# Reshaping a minibinder against a Porphyromonas DNA alkylation repair enzyme

The target, a Porphyromonas DNA alkylation repair enzyme or possibly one domain of it: MPCTDQEMRSAVEQLLDEFRSAADLSYKSFNTKLKVSCYPDSILGIRMPVVRRIAHKLSKYLTSDGAITLLYPLAERWYEYKLLLGLVLKEVTQEDEVGKTIPVLYSLCDGWAVSDLYQEVLGHFAKLWSLEEVLLSTKKFATSPNEFARRLSIVAYFPLLRQELVSVEQVLQHIALLENDSAYYVEMANAWLLAEIKLTHPEVSPVISNASLKKRYHQKLRESLRHH

The starting binder, 90 residues long: SEREDVRRENQRQYDALDRGERMVEFIPSTAFFVGSYNTDASAIQVGEAGIAVNDAAHKADSPRQDEELDRALDRFAELAKAHFAAKLAE

Predicted starting complex, target first:
Amino acid sequence: MPCTDQEMRSAVEQLLDEFRSAADLSYKSFNTKLKVSCYPDSILGIRMPVVRRIAHKLSKYLTSDGAITLLYPLAERWYEYKLLLGLVLKEVTQEDEVGKTIPVLYSLCDGWAVSDLYQEVLGHFAKLWSLEEVLLSTKKFATSPNEFARRLSIVAYFPLLRQELVSVEQVLQHIALLENDSAYYVEMANAWLLAEIKLTHPEVSPVISNASLKKRYHQKLRESLRHH
Amino acid sequence: SEREDVRRENQRQYDALDRGERMVEFIPSTAFFVGSYNTDASAIQVGEAGIAVNDAAHKADSPRQDEELDRALDRFAELAKAHFAAKLAE
């Protein structure tokens, strides 16, 4: 039996209060030093188990439109609300809403940690609802002036490749669009994805003409060998 | 449940590393994961080493800076292996 409107609003308010109360200054300092966001003052210091727990509970009360109305203004101000909103949208977005939800995610990307969390959301949408909408978004946002939207367009290919929803050739074609992109977090995402391809498909030998990207790619391969 | 989902994800990541089923890392992301799910001393050490890698990677523009990055990577790998080994022994 569904709650009354007032009971529902009260439950949502209590969850948001719990979320804010989980802020930890020591963890905020760690995240700041790790540069999870380009805006250090937006970091509250809320750990991912809390973000995931509150996102799941909020999802019981919210539609995708409701989540955006409630959380988007908070996500514009605070780093952890970008993580929270992304995970709520993962749970509540319906198949016919994917095309509307995806641009909201790209608009919030302002640090590597947000972009990298959102690959999980796009991978979920691609598997369950619409690979086509996700692929269209990666093409559209590969040319965004926002480097973290460009990063998301690249890292979205990790779940697509791992779930065998795209071929290696499709991933290499996408990387090629950004081969000369010198933004640090974009170049590292390309190098990271190229190294993933090489290690999981050793018969592939990517041809990389950009010297800086080639250096980062080989660096990523050396990094991976350190963990064997 | 939410807590069970978190534990399963941590275990999957630790098991993959232990079995040598290597994922290519973005080191700051690994440090972020460890520091977000763990608060013990070994997690703090991994986190600090990840910060050092991230800082060195931004600066790597010469053979000397490349060597500094490689040393930071070696420290991170050593601390991460010790952390995961300790977590798997629990």

The site is mostly helical. It offers aromatic and greasy target side chains, including Tyr27, Leu34, Met48, Trp112, Tyr185 and Trp192, and a charged stretch from Lys215 to Arg226. The binder met it mainly with helices 2, 3 and 4.

None of these binders was made or tested, and every structure and binding effect here was computed. Each round changed the binder, starting from the running best.

## Round 1: Glu25→Tyr and Ala77→Leu

The predicted call on this pair was no real difference. In helix 2, Tyr25 kept the backbone hydrogen bond to target Lys220 but lost glutamate's bond to His227. In helix 4, Leu77 reached target Arg226 and His227, where alanine had no lasting contact. Gain and loss may have cancelled, and neither change was kept.

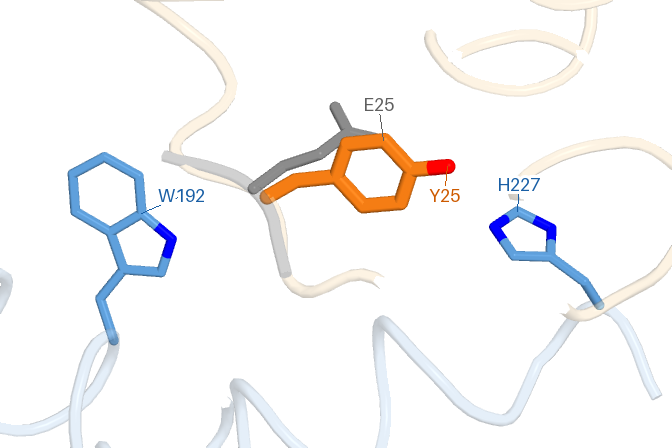
Glu25→Tyr near Trp192 and His227, with the old side chain gray, the new one orange and target residues blue. Each close-up shows one of several predicted models, with close polar atoms joined by dashes; some don't hold up in repeat predictions, and the text doesn't count them.

## Round 2: Ala31→Leu and Ser36→Leu

These helix 2 changes strongly disfavored predicted binding. Ala31 had rested against target Leu34, while Ser36 had hydrogen-bonded to target Tyr27 and the backbone of Met48. Leucine is bulkier than either and has no hydroxyl. The variant could not be placed reliably, leaving its contacts unknown.

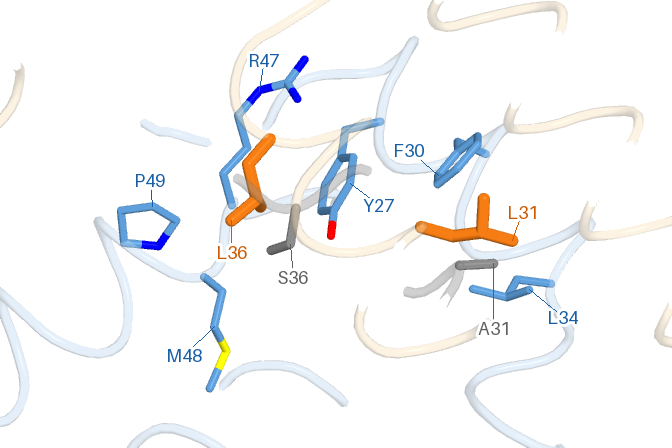
Ser36→Leu and Ala31→Leu with target Tyr27, Leu34 and Met48.

## Round 3: Ala57→Tyr

This helix 3 change left the modelled binder about as sticky as before. Tyr57 kept the backbone hydrogen bond to target Arg216, leaned on Met188 and Gln219, and hydrogen-bonded to Glu223. However, binder Glu25 came close to that same Glu223, and repulsion may have offset the gains. Alanine stayed.

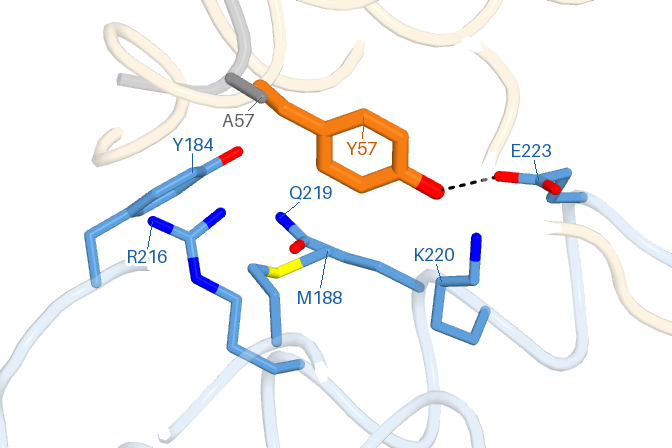
Ala57→Tyr among target Met188, Arg216, Gln219 and Glu223.

## Round 4: Phe26→Leu and Ser29→His

The computed verdict was much worse. In helix 2, Phe26 had nestled among target Trp112, Arg151, Tyr185 and Trp192, whereas Leu26 held no lasting contact. His29 went beyond serine's glancing touch, meeting both tryptophans and hydrogen-bonding to target Asp116. Losing the phenyl ring plausibly outweighed that, though neither change was tried alone.

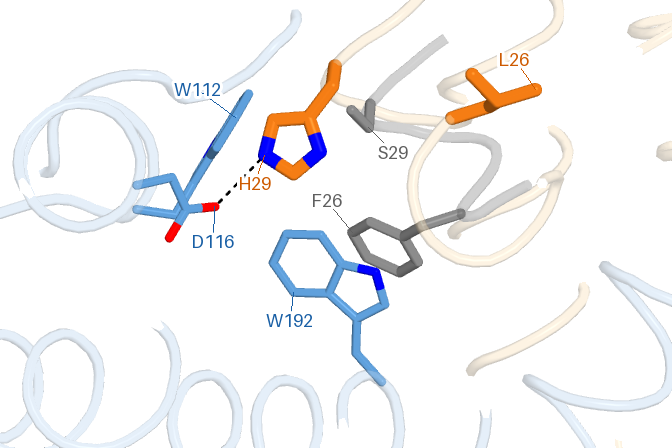
Phe26→Leu and Ser29→His near target Trp112, Asp116 and Trp192, with the old binder laid onto the new pose.

## Round 5: Glu48→Asp and Phe76→Gln

Together these weighed heavily against predicted binding, and no trustworthy pose emerged. Glu48, in helix 3, had only grazed target Lys33, and Phe76, in helix 4, had no persistent target contact. The interface does not explain this result, although Phe76 might support the binder's own fold.

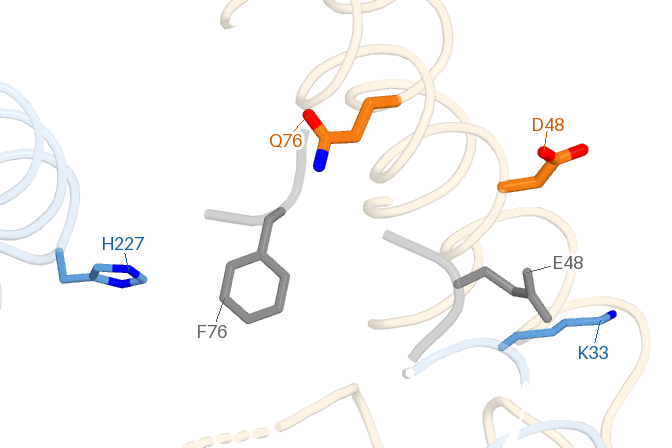
Glu48→Asp and Phe76→Gln with target Lys33 and His227, the variant laid onto the earlier pose.

## Round 6: Arg22→Thr and Phe76→Ser

The pair made the binder less sticky in the prediction. Loop residue 22 went from brushing target His227 to brushing Arg162, and position 76 still had no steady partner. The pose shifted, and binder Val24 lost target Trp192 and Ala195. Again, a polar replacement for Phe76 may have acted through the fold.

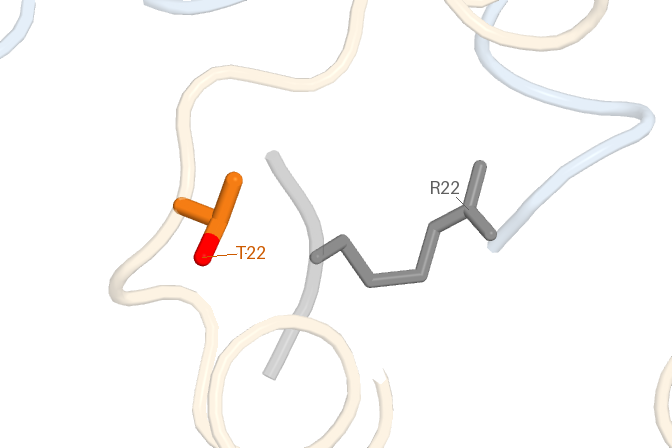
Arg22→Thr, with the old binder laid onto the new pose and no target residue close enough to draw.

## Round 7: Ser36→Gly and Asp74→Glu

The predicted call was far worse. Gly36 lost serine's hydrogen bonds and only skimmed target Tyr27 and Met48. In helix 4, Glu74 kept the negative charge but lost the salt bridge to target Arg226. Either loss could have mattered.

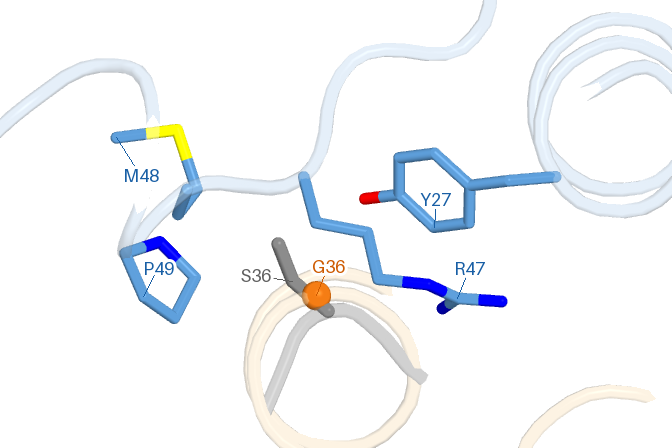
Ser36→Gly beside target Tyr27, Arg47, Met48 and Pro49.

## Round 8: His58→Tyr and Leu69→Phe

These changes disfavored modelled binding. In helix 3, Tyr58 lay against target Tyr184 as histidine had. In helix 4, Phe69 kept leucine's contact with target Gln219 and added Glu223. The contacts give no clear reason for the decline.

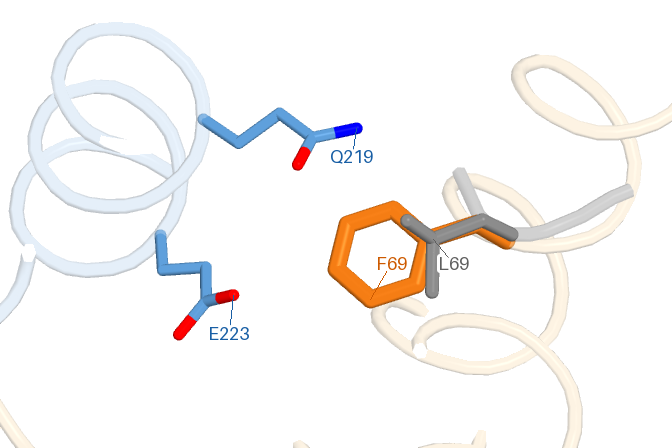
Leu69→Phe with target Gln219 and Glu223.

## Round 9: Leu69→Glu

This change was predicted to leave the binder less sticky. Glu69 traded leucine's nonpolar contact for a hydrogen bond to target Gln219 and a salt bridge to Arg216. Polar bonds must repay the cost of shedding water, and leucine's particular shape may simply fit better here.

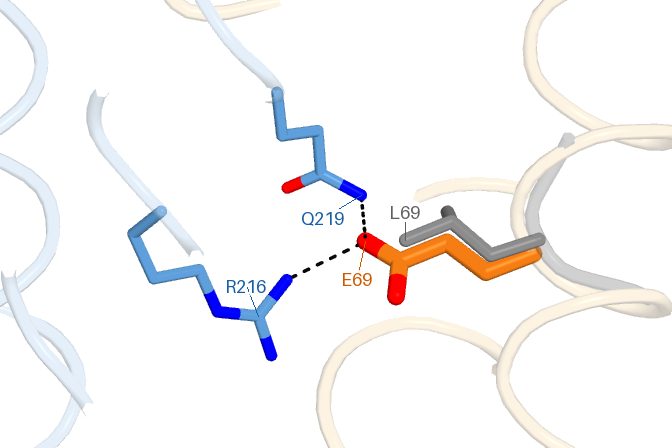
Leu69→Glu with target Arg216 and Gln219.

## Round 10: Ala31→Met and Glu48→His

The computed verdict was much worse, with no dependable pose. Methionine may have crowded the spot where Ala31 met target Leu34. But Glu48, despite its faint contact with target Lys33, was also replaced, so the cause remained open.

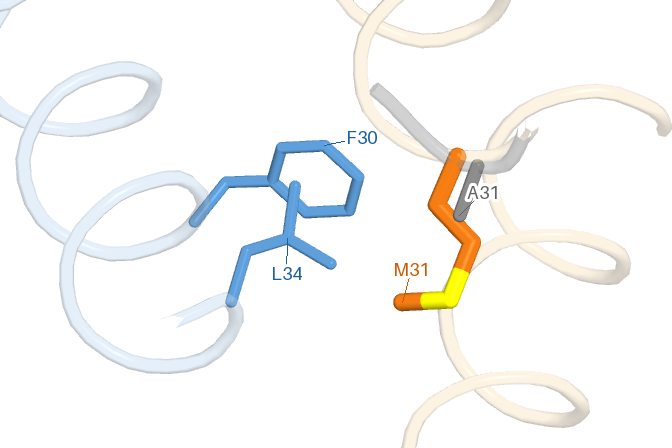
Ala31→Met near target Phe30 and Leu34.

## Round 11: Ala31→Phe and Lys81→Asn

This pair strongly disfavored predicted binding and left the placement uncertain. Lys81, in helix 4, had hydrogen-bonded to the backbone of target Arg226, a long reach for asparagine. Every larger residue at binder position 31 had now accompanied an unreliable pose, suggesting little room beside target Leu34, though none was tried alone.

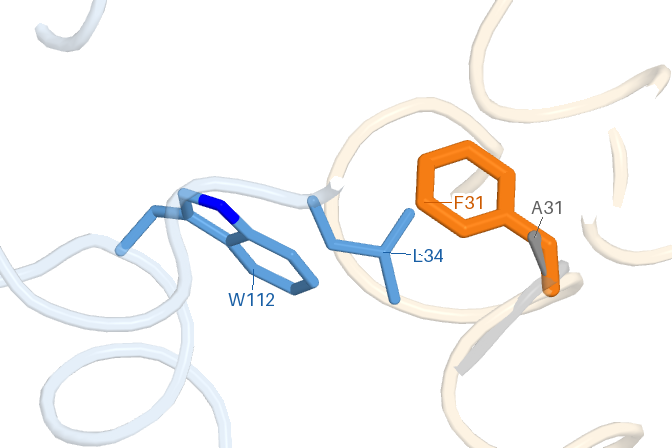
Ala31→Phe near target Leu34 and Trp112.

## Round 12: Asp66→Tyr and Leu69→Ala

These helix 4 changes made the modelled binder less sticky. Tyr66 lay along target Lys215 and Gln219 but gave up aspartate's salt bridge to Lys215. Ala69 scarcely reached Gln219. Farther away, binder Ser36 lost its hydrogen bonds, so the cost may have been spread across the interface.

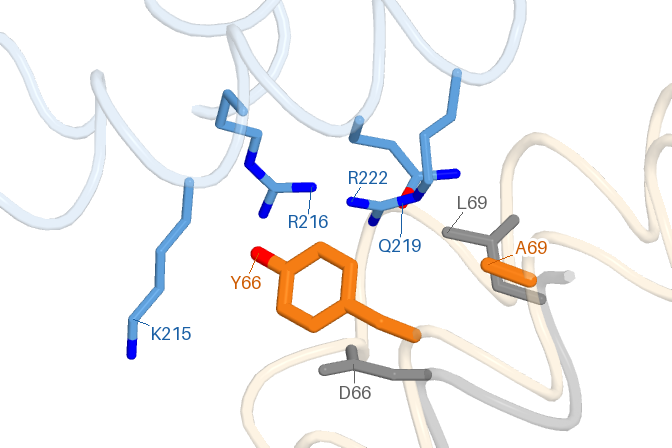
Asp66→Tyr and Leu69→Ala among target Lys215, Arg216, Gln219 and Arg222.

## Round 13: Leu73→Tyr

The predicted call was about even. In helix 4, Tyr73 kept leucine's contact with target Glu223 and swapped Arg226 for His227, which binder Asp74 and Ala77 now also reached. This patch seemed to tolerate a ring without rewarding it, and leucine stayed.

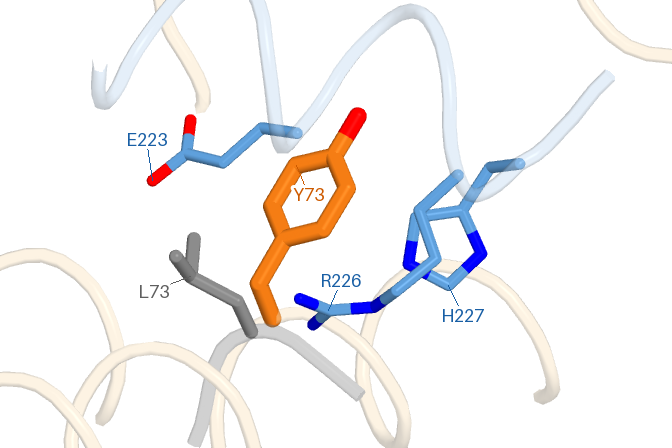
Leu73→Tyr with target Glu223, Arg226 and His227.

## Round 14: Ser36→Ile

This single change weighed heavily against predicted binding. Ile36 touched target Pro49 but lost the hydrogen bonds to Tyr27 and the Met48 backbone, and binder Ile51 lost target Phe30. Leucine, glycine and isoleucine all lack serine's hydroxyl, which probably anchors this part of helix 2.

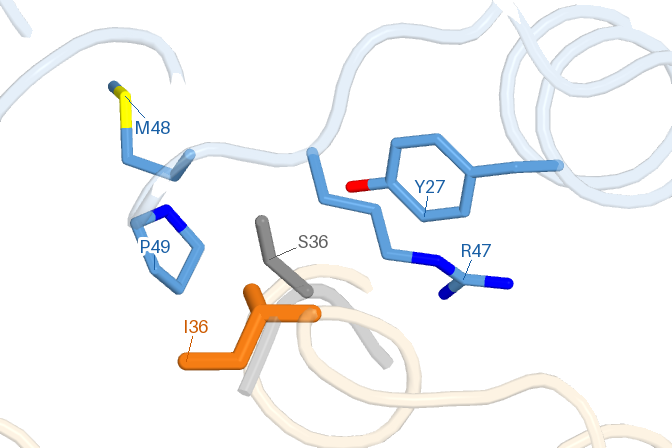
Ser36→Ile beside target Tyr27, Arg47, Met48 and Pro49.

## Round 15: Asn54→His

This helix 3 change made the binder stickier in the prediction. Asn54 had only brushed its target neighbors. His54 settled against target Trp112 and Tyr185 and hydrogen-bonded to Tyr185 and the backbone of Leu34. A ring that also makes polar bonds seems well suited to this aromatic pocket. The variant became the running best.

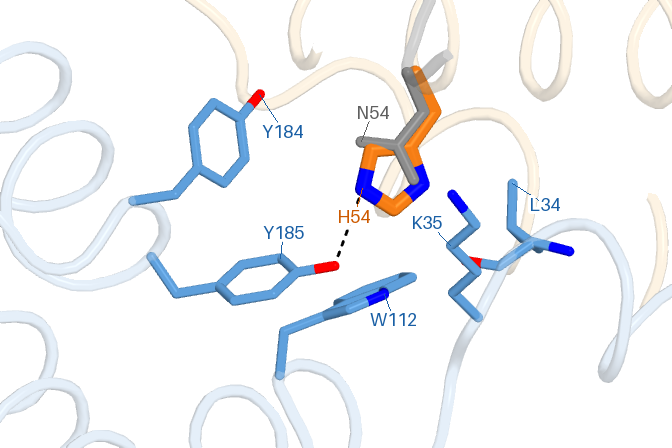
Asn54→His among target Leu34, Lys35, Trp112, Tyr184 and Tyr185.

## Round 16: Pro28→Val and His58→Arg

The computed verdict was better, and both changes joined His54 in the running best. Val28, in helix 2, kept proline's contacts with target Leu34 and Trp112. Arg58, like histidine in the running best, lay against target Tyr184 and Tyr185 and hydrogen-bonded to the latter.

Contacts shifted elsewhere: binder Arg19 took over target Leu199 from Val24, and binder Met23 gained target Ala191 and Trp192. Removing proline may have let the backbone resettle, but neither change can be credited alone.

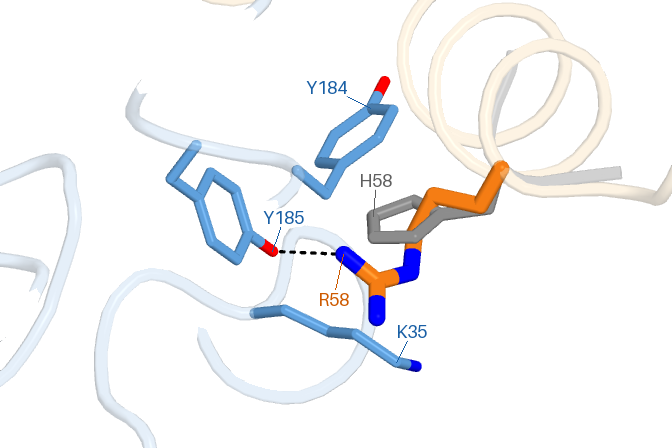
His58→Arg with target Lys35, Tyr184 and Tyr185.

## Round 17: Gly20→Ala

This loop change strongly disfavored predicted binding. Gly20 had grazed target Glu223, while Ala20 had no lasting contact, and binder Glu25 lost its salt bridge to target Arg151. Glycine allows backbone angles that alanine resists, and this loop may need them.

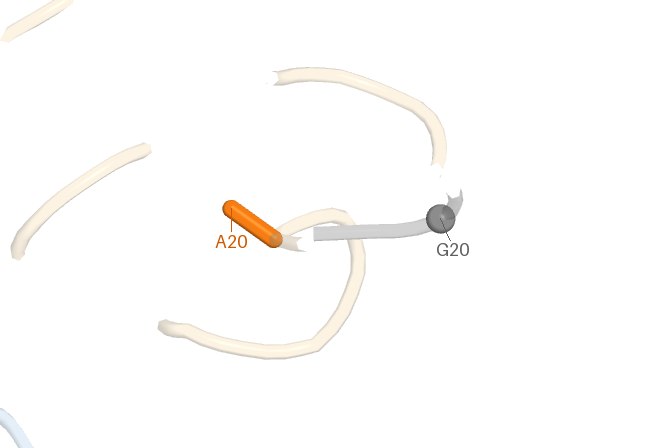
Gly20→Ala, with the old binder laid onto the new pose and no target residue close enough to draw.

## What this target wants from a binder

The best design came from round 16 and carried Pro28→Val, Asn54→His and His58→Arg. It was predicted to bind far better than the start, with a confidently modelled interface.

Its sequence: SEREDVRRENQRQYDALDRGERMVEFIVSTAFFVGSYNTDASAIQVGEAGIAVHDAARKADSPRQDEELDRALDRFAELAKAHFAAKLAE

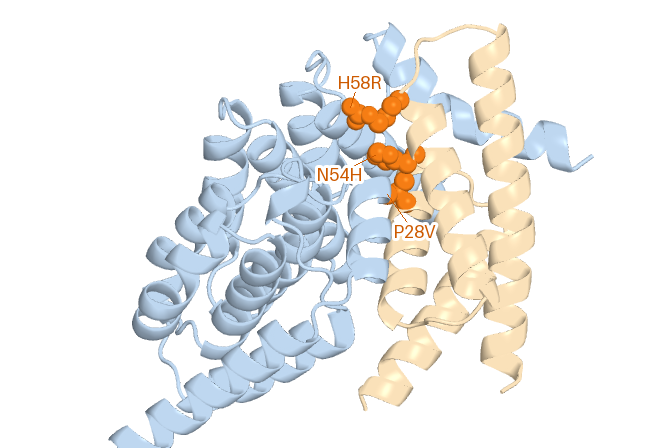
The final complex, target pale blue and binder pale orange, with side chains that differ from the start as orange spheres.

The predictions favor a small hydroxyl at binder position 36, bonding to target Tyr27 and the Met48 backbone. They also favor histidine at 54 which, like Arg58, hydrogen-bonded to target Tyr185 in the final model.

Nonpolar side chains covered the greasy surface: binder Val28, Phe32 and Ile51 around target Leu34, Tyr37 against target Met48 and Pro49, and Met23 against target Trp192. Acids answered the target's positive charges, with binder Glu21 meeting Lys220, Glu25 meeting Arg151, Asp61 and Asp66 meeting Lys215, Asp70 meeting Arg222, and Asp74 meeting Arg226.

The predictions argue against replacing binder Gly20, Ser36 or Leu69. On weaker evidence from paired changes, they discourage bulk at 31, polar residues at 76 and replacing Glu48. The same caution applied to Phe26 in the starting pose, though it was not among the final contacts. Tyrosine at 57 or 73 brought new contacts but no predicted gain.